A nanobody against an EthD domain-containing protein

The nanobody covers a largely helical surface of an EthD domain-containing protein from Gammaproteobacteria, where small and hydrophobic side chains lie among a few charged ones. Structures and outcomes here are computed, so read every effect on binding as a prediction.

Target sequence: MIRFEYYLRRQPHVSSEGFQVAWQDGLQTAWLDVLNSLGCLRALAVLGQHNDLFDQMNHARGGSMQAPFDLVVELWWTTDAGAVRALTGGGLERLADLVAAQAVWLDAPRSPAWLAMEYPQVNPTPEDLLASAGGVLKKLQFPLQHRRDLSEAAARQYWLQSHGPLIRQHAPDSGIARYVQVHRLDHPVNANIAAALGFECPVYLGHAEVWVGPDGGTQDARRNASRAAVEDEAKFIDFAASTLFTGIETRLIE

Starting nanobody: QVQLQESGGGLVQPGGSLRLSCAASGSTFIIEAIGWYRQPPGKQREWVATIVRSGSTFYADSVKGRFAISRDNAKNTVYLQMNDLKPEDTAVYYCNAALRGTQSWGQGTQVTVSS

Predicted structure:
């Protein structure tokens, strides 16, 4: 599946709680109207959480990670041609207008977006998993950049062919219910996306998505799996150019 | 610098109408969007409606179909036509101009819808 990934930061003067209230109380409604016009198959919102778990995950990775994003909007198409047609056929202008209309809360210059392809790694069932508020699933969202001493191609190969298998091996101990790698496409449309949405920050190599359930291995097995994951991430990820946070998912379009 | 001045507030009965104005002055060519916000008594400020540079309009669900935002570029003024007013529309209404990397607020105008 092809995805459009829009990672949004709140304005500096808006609190995380204030943003989440505003999103739930009205901001998302305007997104539904615009997104329904784009002809995507699915749309999700992920409300990023700045919490003790972020602090723990950041500390485990050296303490230099970027702050969580406040909102991730994810759109699905079956083909890149379909996504490009919707985006370049007026969709990017409508998204840019929407974000400008919400500029009291949203910081477009600090909010990157890109076209990507998903690579499922742990996907045992066809059911849609949703880490909703009050549910038992925890969603981890990991927009990541590769180390500067690796080429993009080498980092993608390691992520998919070496890191992916390691995480799959540890998935039972970690309590991973689903794991997806979402790789940014090297597509010309990304320049159109940047120009239209007006962000001034770098895009990422892609992002990892992990849904963690309450069931996993023993406490020691979980610690071992976590340590192995962090050690392997350090071989290809630049943590200072990346962030890892929990998110609450809301379905925008089925 | 952009300065905003609201006007047109007042007292109205339920079902009535008001038209608010937001006059912009200064470097108005840098304005990306102008929006209306309101603060009901004892509550947080909430978004009402916005018009962006392209002319696209956006509305909160609570006002869709009742309120209409428009602009007059010659006067650098944005209007909020409020129809079918309800007691829950009672608030101080603020105009906001979104600029690149910053924003400007007006002083507010009181709208009171008495039952």

Numbering runs sequentially along each chain, without an antibody scheme. At the start, the binder's CDR2 lies along the target helix bearing Asp97 and Ala101, while framework Tyr37 and Trp47 meet the target's Trp105. Each trial is compared with the template, the best design so far.

Trial 1. F58I replaces a CDR2 ring resting on the target's Asp97, Leu98 and Ala101, and Q103G removes a CDR3 side chain that hydrogen-bonds to target His13 and touches Val104. By the model, the variant is much less likely to bind. No reliable pose emerges, and either loss of contact could be responsible.

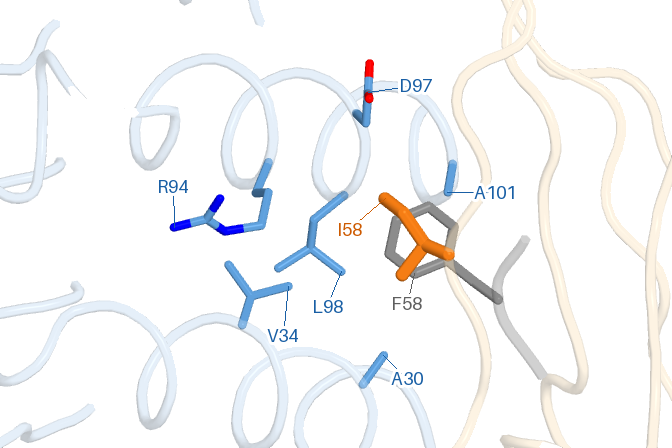
F58I near Asp97, Leu98 and Ala101, with the old side chain gray, the new one orange and target residues blue. Dashes in these pictures mark polar contacts in a single prediction; the description keeps to bonds found in a majority of the models.

Trial 2. T50L and S54G alter CDR2, where Thr50 touches target Ala101 and hydrogen-bonds to its backbone, and Ser54 hydrogen-bonds to target Asp97. Predicted binding becomes far less likely, with no dependable placement. Leucine may crowd the helix, and glycine has no hydroxyl to offer the aspartate.

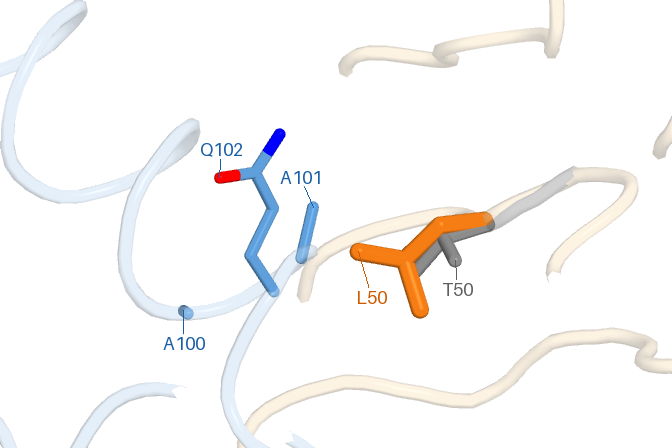
T50L, laid onto the earlier pose, beside target Ala100, Ala101 and Gln102.

Trial 3. V52L lengthens a CDR2 valine seated against the target's Asp97, Ala100 and Ala101, while F58S removes the ring over Leu98. The model finds this pair much less likely to bind and cannot place it confidently. Crowding at one position and a gap at the other are both plausible.

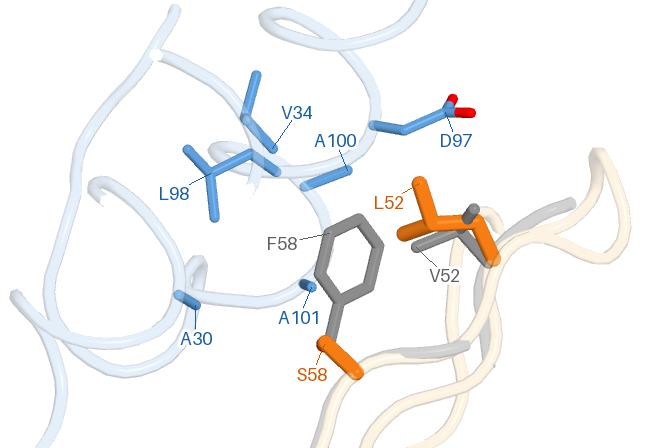
V52L and F58S, laid onto the earlier pose, near target Asp97, Leu98 and Ala101.

Trial 4. A98W and G101S change CDR3, where Ala98 only grazes the target's Ala100 and Ala103 and Gly101 makes no lasting contact. This design is more likely to bind, by the model. Trp98 lies against target Gln11, Ala103 and Val104, while Ser101 stays clear and the binder's Gln103 and Trp105 lose their packing on Val104. The broad ring probably covers surface that alanine leaves open, though it is not tested alone. Both substitutions enter the template.

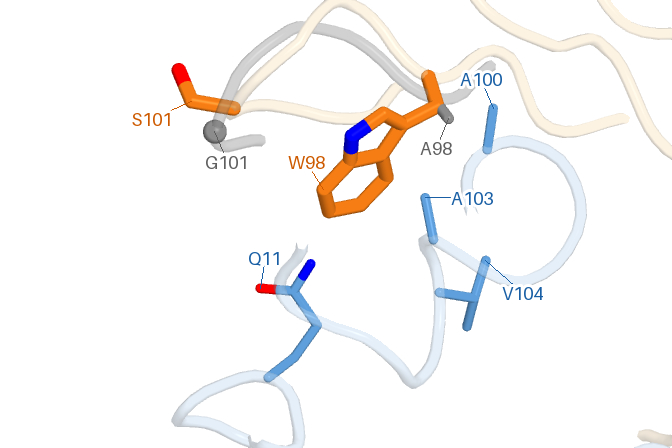
A98W and G101S, with target Gln11, Ala103 and Val104.

Trial 5. S56R replaces a CDR2 serine that touches and hydrogen-bonds to target Asp97. The modelled likelihood of binding is about unchanged, so the template stands. Arg56 forms a salt bridge with Asp97, the binder's Trp47 gains target Gly26 and Leu27, and its Trp105 regains Val104. However, Arg56 also presses against the positively charged target Arg94, and repulsion may cancel the gains.

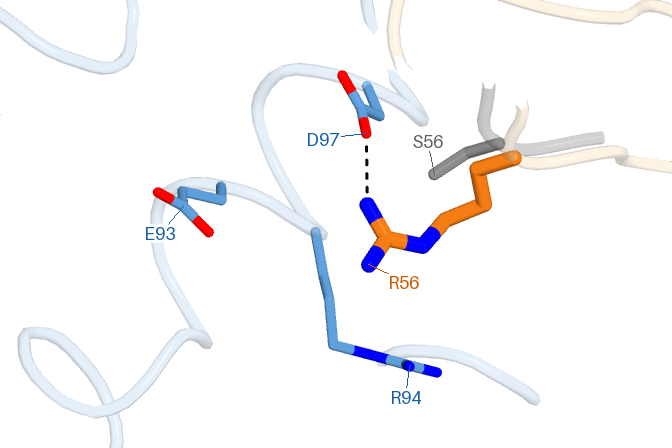
S56R with target Glu93, Arg94 and Asp97.

Trial 6. V52P changes the valine on the target's Asp97, Ala100 and Ala101, and R100S shortens a CDR3 residue with no persistent contact. Binding is far less likely in the model, which settles on no convincing pose. Proline could distort CDR2 at a close contact, although an indirect role for the binder's Arg100 remains possible.

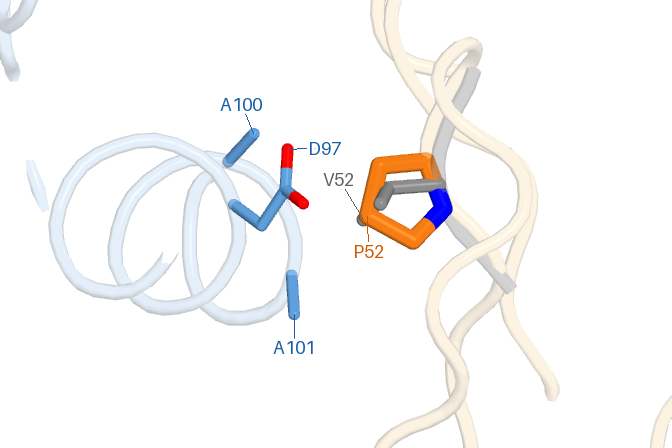
V52P with target Asp97, Ala100 and Ala101.

Trial 7. E32I replaces a CDR1 glutamate that has no stable contact with the target. The result is less likely to bind, by the model. Ile32 merely brushes target Ala100, and the contacts do not explain the decline.

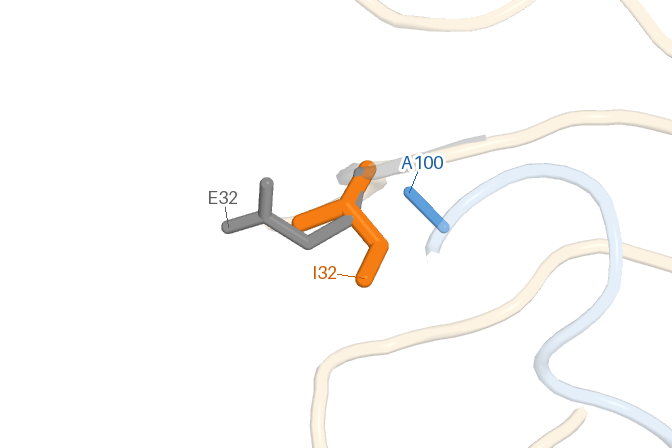
E32I beside target Ala100.

Trial 8. A33D in CDR1 and N96D in CDR3 change residues that lightly touch the target's Ala100 and Val104, respectively. The model rates binding much less likely and gives no trustworthy pose. Burying carboxylates against these nonpolar side chains would probably cost hydration with little in return.

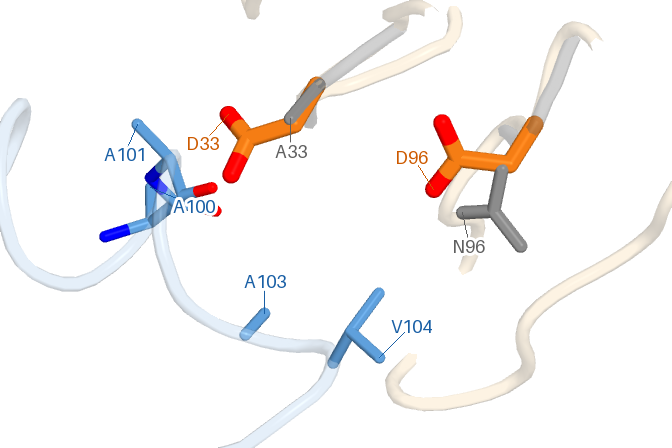
A33D and N96D, laid onto the earlier pose, near target Ala100 and Val104.

Trial 9. N96K and Q103G replace two CDR3 residues that now only skim target Val104. Again the variant is far less likely to bind, by the model, and its position is uncertain. Lysine may be unwelcome beside the valine, or glycine may loosen the loop.

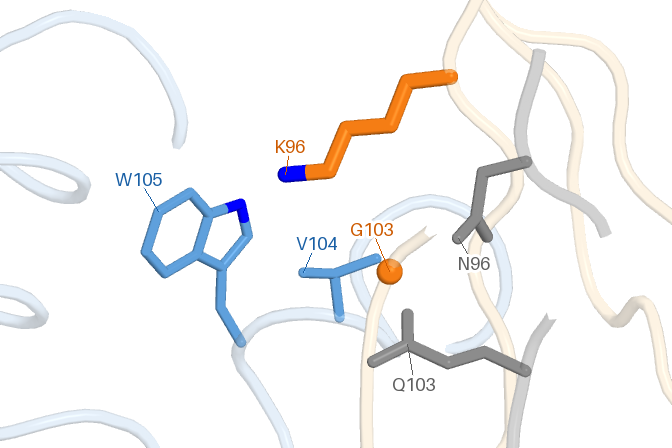
N96K and Q103G near target Val104 and Trp105.

Trial 10. F58I again removes the ring from the target's Asp97, Leu98 and Ala101, this time with Q103L at the edge of Val104. Computed binding is much less likely, and no firm pose appears. Every variant lacking Phe58 fares this way, suggesting that its flat face matters, though each carries a second substitution.

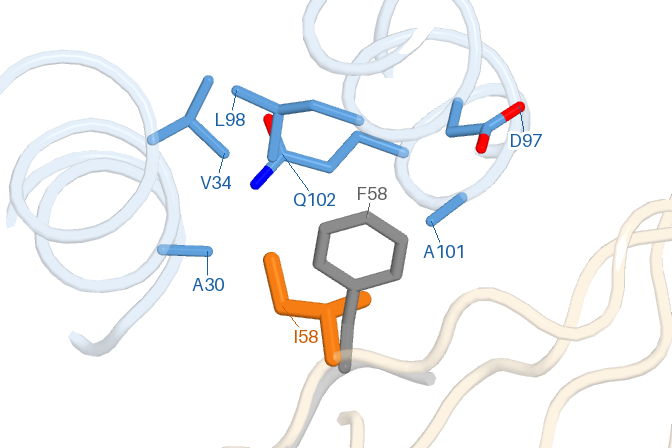
F58I, laid onto the earlier pose, near target Asp97, Leu98 and Ala101.

Trial 11. V52A trims the valine against target Ala100 and Ala101, and S54D replaces a hydrogen-bond partner of target Asp97. The pair is far less likely to bind in the model, which leaves its placement unresolved. Alanine may leave a cavity, and two neighboring aspartates should repel.

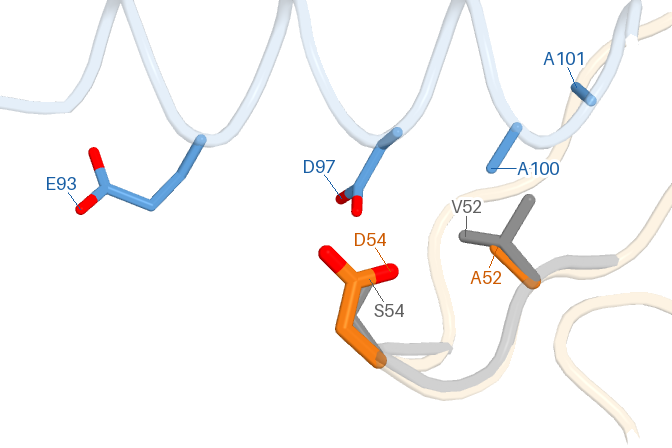
V52A and S54D, laid onto the earlier pose, near target Asp97, Ala100 and Ala101.

Trial 12. W98A removes the ring from the target's Gln11, Ala103 and Val104, while Q103E adds charge where the binder grazes Val104. By the model, binding is much less likely, with no credible pose. The starting design has a pose with Ala98, so the glutamate may share responsibility.

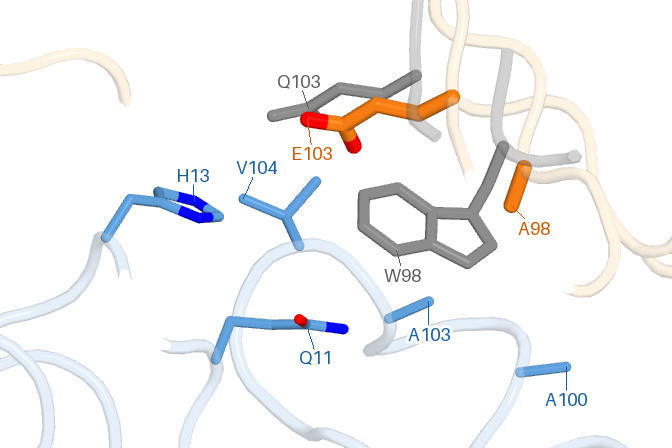
W98A and Q103E near target Gln11, Ala103 and Val104.

Trial 13. T50V swaps a hydroxyl for a methyl on a residue that, in this template, rests on target Ala101 without its original hydrogen bond. The model makes this design more likely to bind. Val50 keeps the contact, while the binder's Trp47 gains target Leu27 and its Trp105 regains Val104. A nonpolar group of similar size probably suits the alanine better than an unpaired hydroxyl. Val50 joins the template.

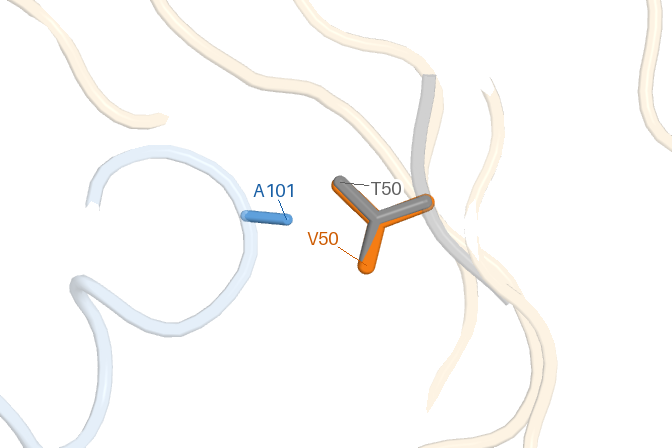
T50V against target Ala101.

Trial 14. S56R again replaces the serine hydrogen-bonded to target Asp97, now alongside T57I at a CDR2 position without lasting contact. Binding is more likely, by the model. Arg56 lies along target Arg94 and Asp97 and forms a salt bridge with the latter, while Ile57 stays off the target. Framework Gln44 newly touches target Val21 and hydrogen-bonds to the backbone of Gly18. Since S56R alone makes little difference in trial 5, Ile57 or the Val50 background may help the arginine settle. Both substitutions are kept.

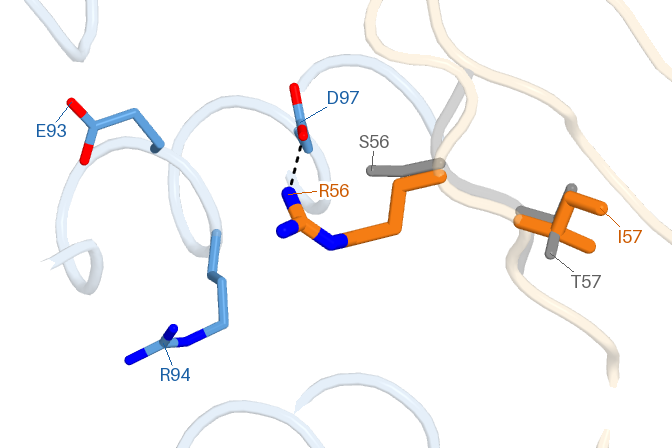
S56R and T57I with target Glu93, Arg94 and Asp97.

Trial 15. V50W puts a large ring in place of the valine on target Ala101. The variant is far less likely to bind, by the model, and has no reliable pose. The space probably fits only a compact side chain, consistent with the leucine variant in trial 2.

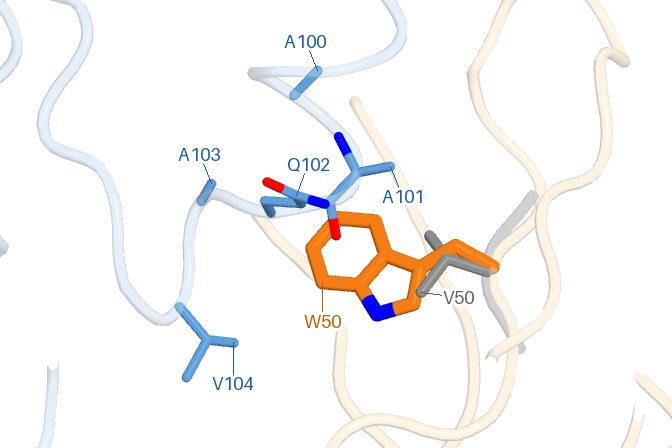
V50W, laid onto the earlier pose, near target Ala100, Ala101 and Val104.

Trial 16. R56F replaces the arginine that lies along target Arg94 and pairs with Asp97. The model judges binding much less likely and finds no secure placement. Serine and arginine can both donate hydrogen bonds to the aspartate, whereas phenylalanine may cover it without a polar partner.

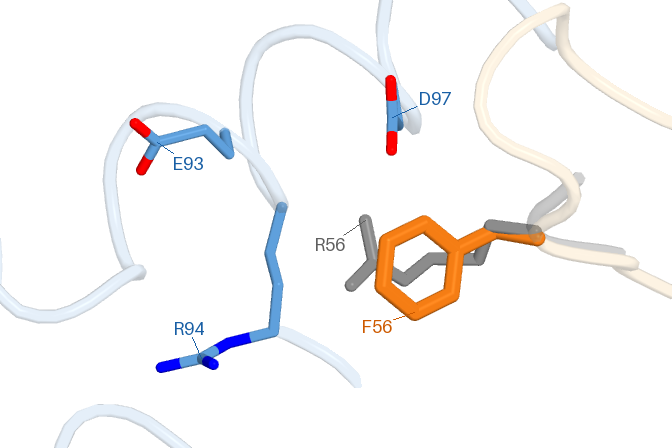
R56F, laid onto the earlier pose, near target Glu93, Arg94 and Asp97.

The best design comes from trial 14 and carries T50V, S56R, T57I, A98W and G101S. By the model, it is far more likely to bind than the start, and its interface is confidently predicted.

Final nanobody: QVQLQESGGGLVQPGGSLRLSCAASGSTFIIEAIGWYRQPPGKQREWVAVIVRSGRIFYADSVKGRFAISRDNAKNTVYLQMNDLKPEDTAVYYCNAWLRSTQSWGQGTQVTVSS

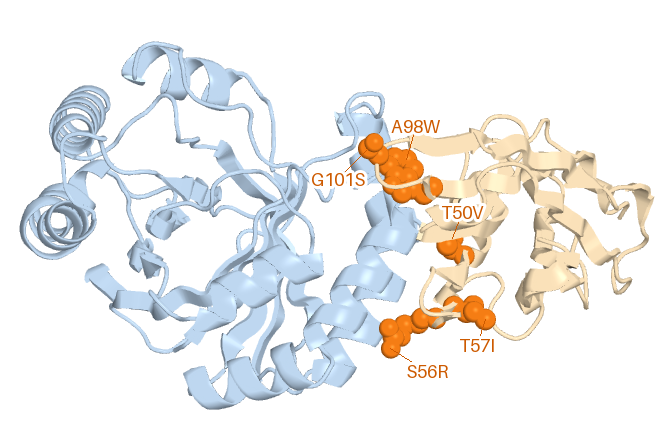
The final complex, with the target pale blue, the binder pale orange and side chains that differ from the start as orange spheres.

The predictions favor a close nonpolar fit around the target's Ala101, with compact valines at binder positions 50 and 52 and an aromatic ring at 58. Target Asp97 appears to want hydrogen-bond donors, here Ser54 and Arg56, although nearby target Arg94 may limit the value of positive charge. A broad ring at binder position 98 covers target Gln11 and Ala103.

The framework supplies the rest: Tyr37, Trp47 and Trp105 cover the patch formed by target Val104 and Trp105, Gln44 reaches target Gly18, and Lys64 pairs with target Asp33. The predictions disfavor bulk at binder position 50, phenylalanine at 56 and isoleucine at 32. Less certainly, because these substitutions come in pairs, they argue against replacing Val52, Ser54, Phe58 or Gln103, or adding charge beside the target's Ala100 and Val104.